# A helical minibinder against a Bradyrhizobium histidine kinase

The surface this binder covers runs along two helices of a Bradyrhizobium histidine kinase and reaches the loop between them. It is largely made of leucine, isoleucine and alanine, with polar and charged side chains among them. The binder is a 94-residue minibinder with three helices.

Target sequence: MSVSPAHELNQPLADILINAEPAQQKLENLTPDLGAIGGTLDHIRRDGQRTAEVIGRLRSLLKRDTT

Starting binder: MSLKELFKKVIKKARKSLKKAKKRAKKSNSKKARFQYYIVKEFLEILEDLYKVYESVFFDDFDDDENEKSLDALDKIQKKFNSLIEKVKKYIKQ

Predicted starting complex, target first:
Amino acid sequence: MSVSPAHELNQPLADILINAEPAQQKLENLTPDLGAIGGTLDHIRRDGQRTAEVIGRLRSLLKRDTT
Amino acid sequence: MSLKELFKKVIKKARKSLKKAKKRAKKSNSKKARFQYYIVKEFLEILEDLYKVYESVFFDDFDDDENEKSLDALDKIQKKFNSLIEKVKKYIKQ
Repeated sequence: MSVSPAHELNQPLADILINAEPAQQKLENLTPDLGAIGGTLDHIRRDGQRTAEVIGRLRSLLKRDTT
Repeated sequence: MSLKELFKKVIKKARKSLKKAKKRAKKSNSKKARFQYYIVKEFLEILEDLYKVYESVFFDDFDDDENEKSLDALDKIQKKFNSLIEKVKKYIKQ
């Protein structure tokens, strides 16, 4: 199945947003417990690294298809 | 829930958080409140940049040049997220 570039980006973008929502809620409650926010932000970083890997694969496909 | 609806929900919440953090920073004028305002503001700006990339991807006809621009923008946004995360971690360790 040929997958459009827009479809290939939807899942990584959704993953980032799903992890961003709880991070935002913890940032709103940033009074005494800063440690819990660190853990949630680590999850967003890991999801972002996976997104960067998908981006790299897409760049490789685009470069091979230059002609 | 669609990806567009999720984006709008998260950005709407982040805008409300920014207003609250701004009021706290003005009222208390503490270093913690000013840092919270800074982090919430940066987080919102990153989310808004991400939404612009999402809109570009969703509404543009994809050719190789437009795909490369979108991937470059996502890479820059990822680096902004990493930088923000490191700033929060440094603050927490103090």

All structures here are computed, and the effect of each swap is inferred from how a model rates the interface, not from measurement. Each round is compared with the parent, the best design up to that point.

## Round 1: A14H

In the A14H variant, predicted recognition of the target is about equal to the parent's. Ala14, on the binder's first helix, rests against target Gln24, and histidine keeps that contact while adding a hydrogen bond. Elsewhere, the salt bridge from binder Lys9 to target Glu21 disappears, so gains and losses may cancel. Ala14 stays.

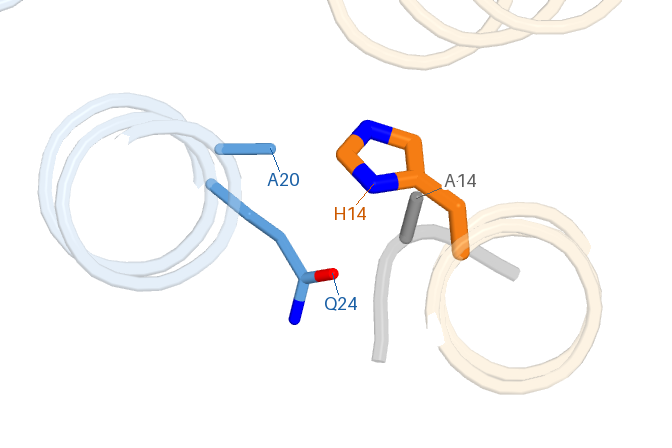
A14H beside target Ala20 and Gln24, with the old side chain gray, the new one orange and the target's residues blue. The close-ups each come from a single predicted structure, whose polar contacts are dashed; the discussion ignores those that don't recur across predictions.

## Round 2: F7Y/V40H/L50F/E68D

In the F7Y/V40H/L50F/E68D variant, the binder's modeled hold on the target is stronger. On the first helix, Tyr7 keeps the phenylalanine's contact with target Leu17, packs on target Leu13 and donates a hydrogen bond to that residue's backbone. On the second, His40 packs on target Leu27 and bonds to its backbone, where valine only grazed it. Phe50 retains the leucine's contact with target Ile16 but trades Leu13 for Ile44 and Gly48, bridging both target helices. On the third, Asp68 forms a salt bridge with target Arg59, which glutamate hardly met.

The pose also shifts, and binder Lys9 and Lys13 lose their salt bridges to target Glu21. No single swap can take the credit, and all four pass into the new parent.

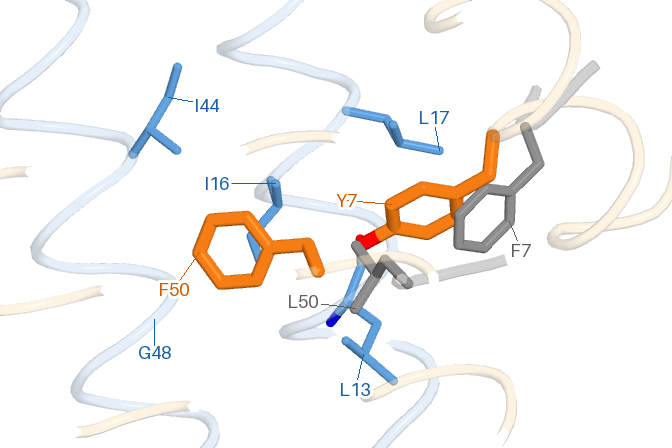
L50F and F7Y with target Leu13, Ile16, Leu17, Ile44 and Gly48.

## Round 3: F43A

What is modeled here is F43A, and it appears to impair binding severely. In the parent, Phe43 reaches from the second helix to target Ala20, Ala23, Gln24, Leu27 and Leu41. With alanine, the complex cannot be placed with confidence. A methyl group probably leaves too much of this largely nonpolar patch uncovered, and the swap is dropped.

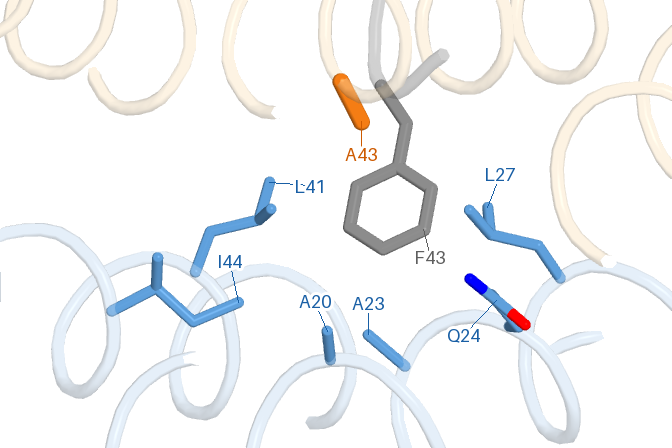
F43A with target Ala20, Ala23, Gln24, Leu27, Leu41 and Ile44.

## Round 4: V10T/Q36R/F50A/F58M

With V10T/Q36R/F50A/F58M, predicted binding suffers. In the parent, Val10 lies against target Leu17 and Glu21, Gln36 against Pro32 in the target's loop, Phe50 against Ile16, Ile44 and Gly48, and Phe58 against Ala6 and Leu13. The variant has no reliable pose, so its contacts are unknown. Removing the ring at position 50 is a plausible cause, but it cannot be separated from the other swaps. None is kept.

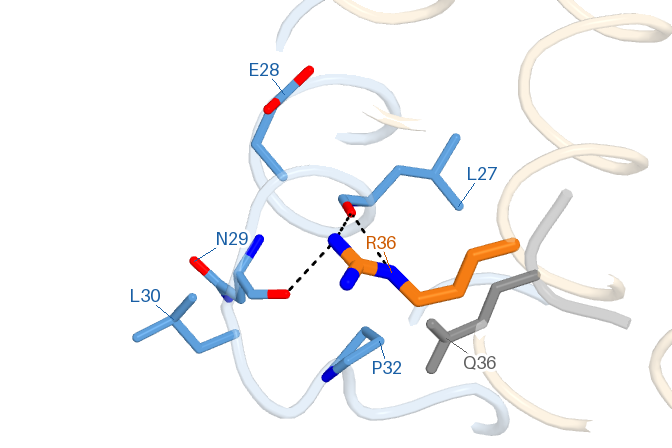
Q36R with target Leu27, Glu28, Asn29, Leu30 and Pro32.

## Round 5: F58L

In the F58L variant, computed recognition of the target matches the parent's. Phe58, late in the second helix, packs on target Ala6 and Leu13, while leucine only brushes Ala6. That packing therefore seems to contribute little. The parent keeps phenylalanine.

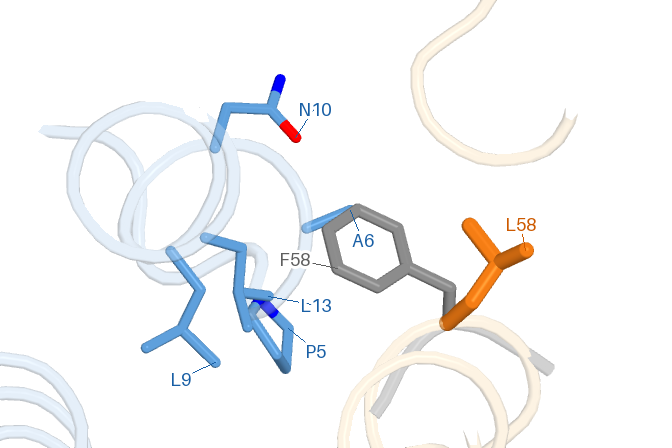
F58L with target Pro5, Ala6, Leu9, Asn10 and Leu13.

## Round 6: L84S

In the L84S variant, the binder's hold is predicted to be weaker. Leu84, on the third helix, packs on target Leu41, and with serine no dependable pose emerges. A small polar side chain is presumably a poor partner for the target's leucine, and it may support the binder's own helix packing less well. Leu84 is retained.

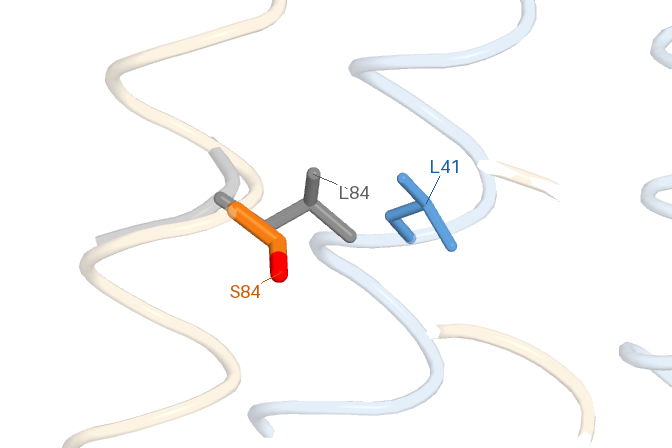
L84S beside target Leu41.

## Round 7: E66A

The modeled swap is E66A, and it appears to enhance binding. Neither glutamate nor alanine at this position, early in the third helix, makes lasting contact with the target. The new contacts arise elsewhere: binder Asp64 forms a salt bridge with target Arg59, binder Gln78 hydrogen-bonds to target Arg45, and binder Phe58 meets target Asn10.

The effect is probably indirect. Alanine favors helices, and removing a charge from this acidic stretch of the binder may ease local repulsion. E66A is carried forward.

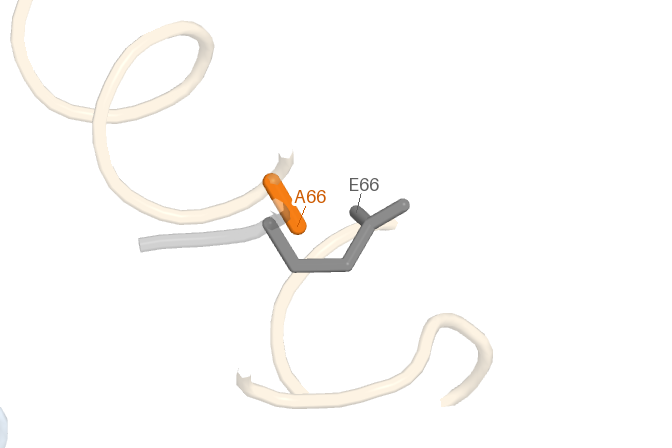
E66A, with no target residue close enough to be drawn.

## Round 8: L74T

As for L74T, predicted binding suffers badly. Leu74, on the third helix, covers target Thr51 and Ala52, whereas threonine reaches only Ala52. Binder Phe50 also loses target Ile44, and binder Asp64 loses its salt bridge to target Arg59. The shorter, more polar residue, which is also a poorer helix former, seems to loosen the fit beyond its own site. The swap is discarded.

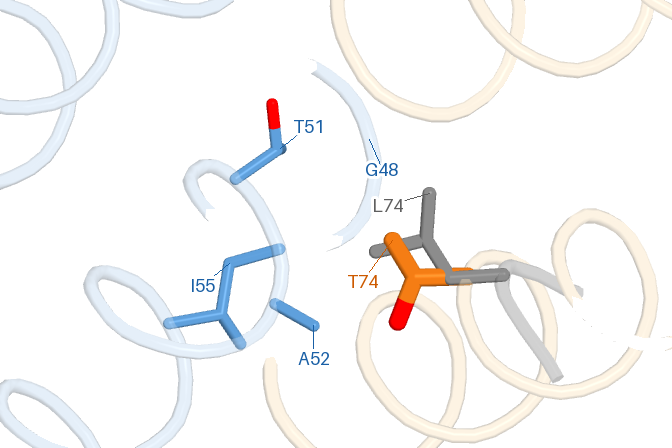
L74T with target Gly48, Thr51, Ala52 and Ile55.

## Round 9: L84R

In the L84R variant, modeled recognition is far poorer than in the parent. Arginine gives up the leucine's packing on target Leu41 and finds no stable partner on the target. The pose shifts, with binder Phe43 also leaving target Leu41 and binder Phe62 leaving target Leu58 and Leu62. Since both a small polar residue and a long charged one fare worse, position 84 probably needs a hydrophobic side chain. Leucine remains.

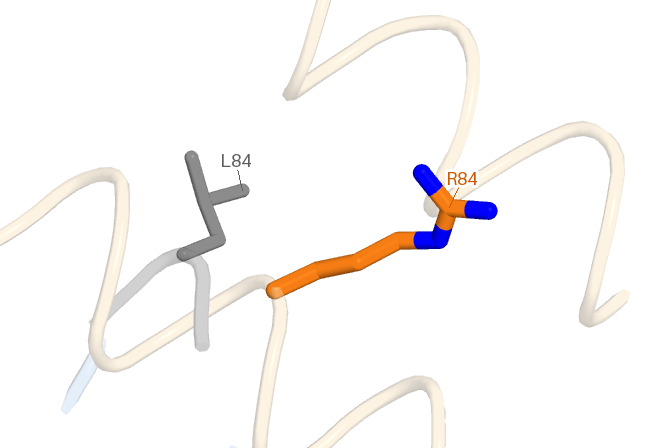
L84R, with the old binder laid onto the new pose and no target residue near enough to be drawn.

## Round 10: L6R

In the L6R variant, the binder's computed hold is stronger. Leu6, on the first helix, makes only glancing contact with target Leu17. Arginine packs against that leucine and forms a salt bridge with target Glu21, so its long stem and charged tip suit the neighboring nonpolar and acidic residues. Binder Val10 and Lys13 also gain contacts with target Gln24, while binder Ser17 loses a hydrogen bond to target Glu28. Which change matters most is unclear. This variant becomes the parent.

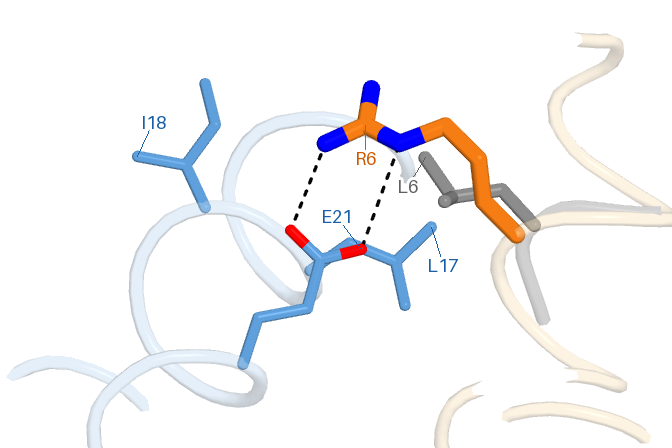
L6R with target Leu17, Ile18 and Glu21.

## Round 11: Y54W

Modeling Y54W suggests that it greatly impairs binding. Tyrosine and tryptophan both pack on target Leu13 from the second helix, and the only contact lost is a distant one, between binder Val10 and target Gln24. The larger ring may fit awkwardly, but the contacts do not explain so large a drop. Tyr54 stays.

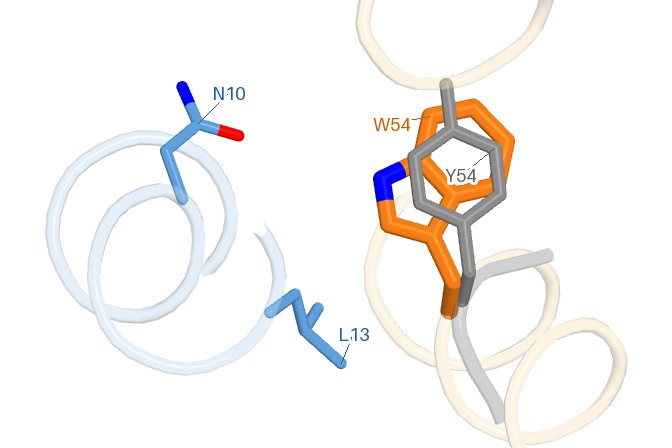
Y54W with target Asn10 and Leu13.

## Round 12: F43I

In the case of F43I, predicted binding suffers heavily. Phe43 spans target Ala20, Ala23, Gln24, Leu27, Leu41 and Ile44, and isoleucine keeps only Leu41. The binder's first helix also loses contacts with target Leu17 and Gln24. Together with F43A, this suggests that nonpolar character is not enough and that the site needs the reach and broad face of the ring. The swap is not kept.

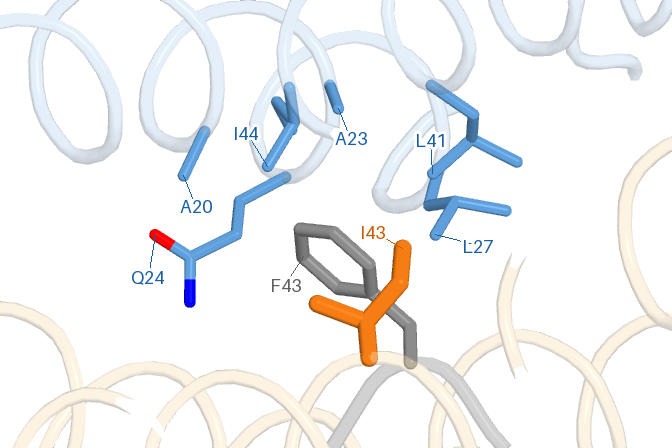
F43I with target Ala20, Ala23, Gln24, Leu27, Leu41 and Ile44.

## Round 13: F58Y

In the F58Y variant, predicted recognition is level with the parent's. Phe58 packs on target Ala6 in this parent, and tyrosine makes no consistent contact with the target. As with leucine, losing the packing has no clear cost, which points to a tolerant position. The parent is unchanged.

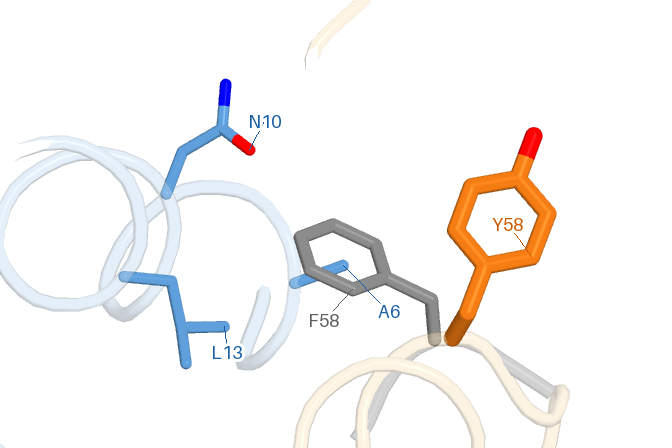
F58Y with target Ala6, Asn10 and Leu13.

## Round 14: V88I

In the V88I variant, the binder's hold is expected to be stronger. Both residues pack on target Leu34 from late in the third helix. Isoleucine's extra carbon may fill this hydrophobic spot more snugly, although no new contact appears to confirm that. Ile88 joins the parent.

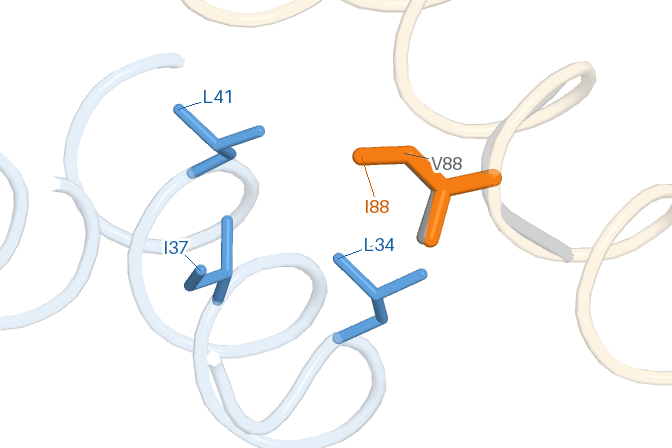
V88I with target Leu34, Ile37 and Leu41.

## Round 15: R6K

What is modeled in this case is R6K, and it appears to leave binding unaffected. Lysine lacks the arginine's salt bridge to target Glu21 and only skims target Leu17, while binder Val10 and Lys13 lose contacts with target Gln24. These interactions thus seem dispensable, and the earlier gain over leucine cannot be assigned to the salt bridge alone. The positive charge that arginine and lysine share may be what counts. Arg6 is retained.

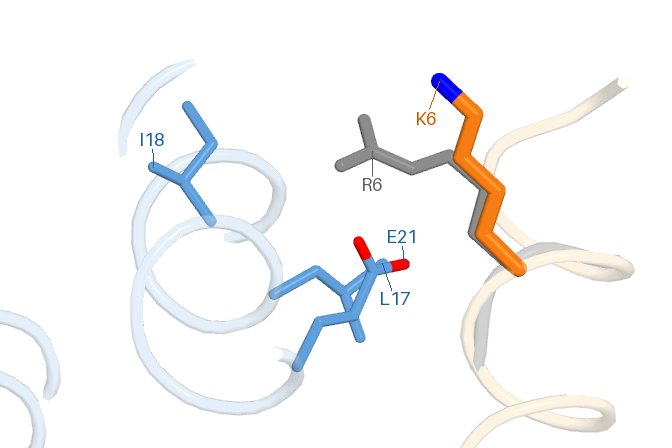
R6K with target Leu17, Ile18 and Glu21.

## Round 16: A14S/F62R/D68K/Q78N

With A14S/F62R/D68K/Q78N, computed binding suffers. Ser14 gains a hydrogen bond to target Gln24, which alanine scarcely touches in this parent. Phe62, in the loop before the binder's third helix, packs on target Pro5, Ile55, Leu58 and Leu62, whereas arginine only grazes Ser2 and Leu62. Lys68 lies against target Arg59, replacing a salt bridge with like charges. Asn78 still bonds to and packs on target Arg45, but loses the glutamine's bond to its backbone and the contact with target Gln49.

The lost hydrophobic cover and the charge reversal are both plausible causes, though neither is tested alone. The set is dropped.

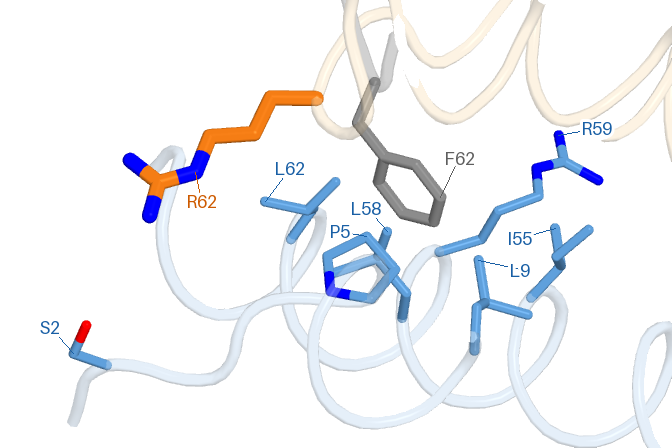
F62R with target Ser2, Pro5, Leu9, Ile55, Leu58, Arg59 and Leu62.

## Round 17: R6G/F50M/Q78L/F81Y

In the R6G/F50M/Q78L/F81Y variant, predicted recognition is much poorer than in the parent. Gly6 loses the salt bridge to target Glu21 and most of the contact with Leu17, and glycine tends to destabilize helices. Met50 keeps target Ile16 but no longer reaches Ile44 or Gly48. Leu78 packs on target Arg45, Gly48 and Gln49 but cannot make the glutamine's hydrogen bonds to Arg45. On the third helix, Tyr81 meets target Leu41, Ile44 and Arg45, just as phenylalanine does. The loss cannot be pinned on one swap, and none is adopted.

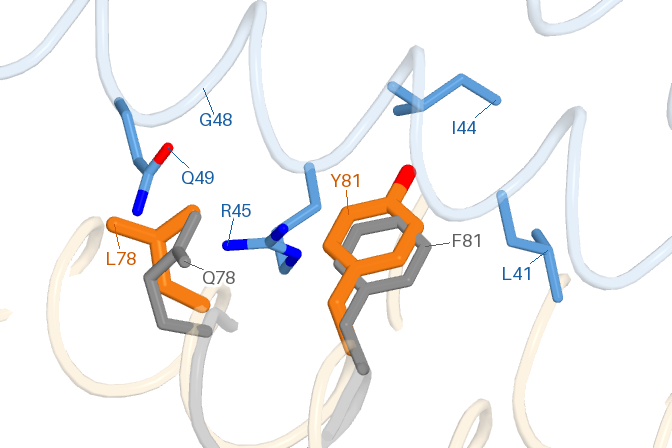
Q78L and F81Y with target Leu41, Ile44, Arg45, Gly48 and Gln49.

## The resulting design

The best design overall is the parent from round 14, which carries L6R/F7Y/V40H/L50F/E66A/E68D/V88I. It is predicted to bind far better than the starting design, with a confidently modeled interface.

Final binder: MSLKERYKKVIKKARKSLKKAKKRAKKSNSKKARFQYYIHKEFLEILEDFYKVYESVFFDDFDDDANDKSLDALDKIQKKFNSLIEKIKKYIKQ

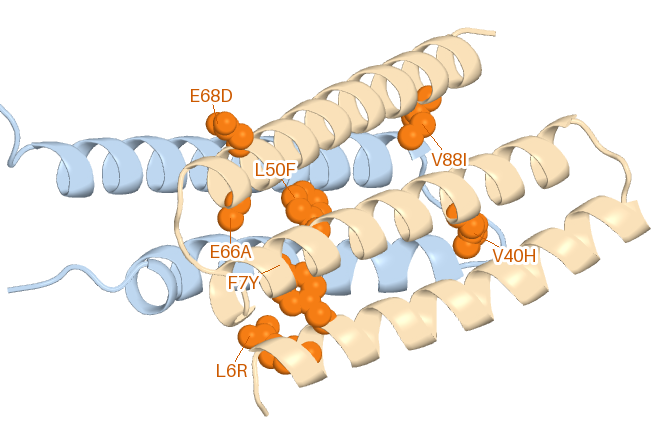
The whole final complex, with the target pale blue, the binder pale orange and side chains that differ from the start shown as orange spheres.

## What this target wants from a binder

The predictions favor well-fitted hydrophobic side chains along both target helices. Single swaps give the clearest support to binder Phe43 across the patch from target Ala20 to Ile44, Leu74 on target Thr51 and Ala52, Leu84 on target Leu41, and Tyr54 on target Leu13. Isoleucine is preferred to valine at binder position 88, against target Leu34. Aromatic rings at binder positions 50 and 62 also cover nonpolar surface, but their evidence comes only from combined swaps.

Around this core, the models favor arginine or lysine at binder position 6, near target Glu21, and alanine over glutamate at position 66, away from the target. The best design also sets Asp64 and Asp68 against target Arg59, and hydrogen-bonds Tyr7, His40 and Gln78 to the backbones of target Leu13, Leu27 and Arg45, respectively. None of these polar contacts is tested in isolation. Binder position 58 accepts phenylalanine, leucine or tyrosine, and histidine at 14 brings no clear gain.

The predictions argue against smaller aliphatic residues at binder position 43, polar or charged ones at 84, threonine at 74 and tryptophan at 54. More tentatively, they disfavor shrinking Phe50 and placing positive charge at 62 or 68.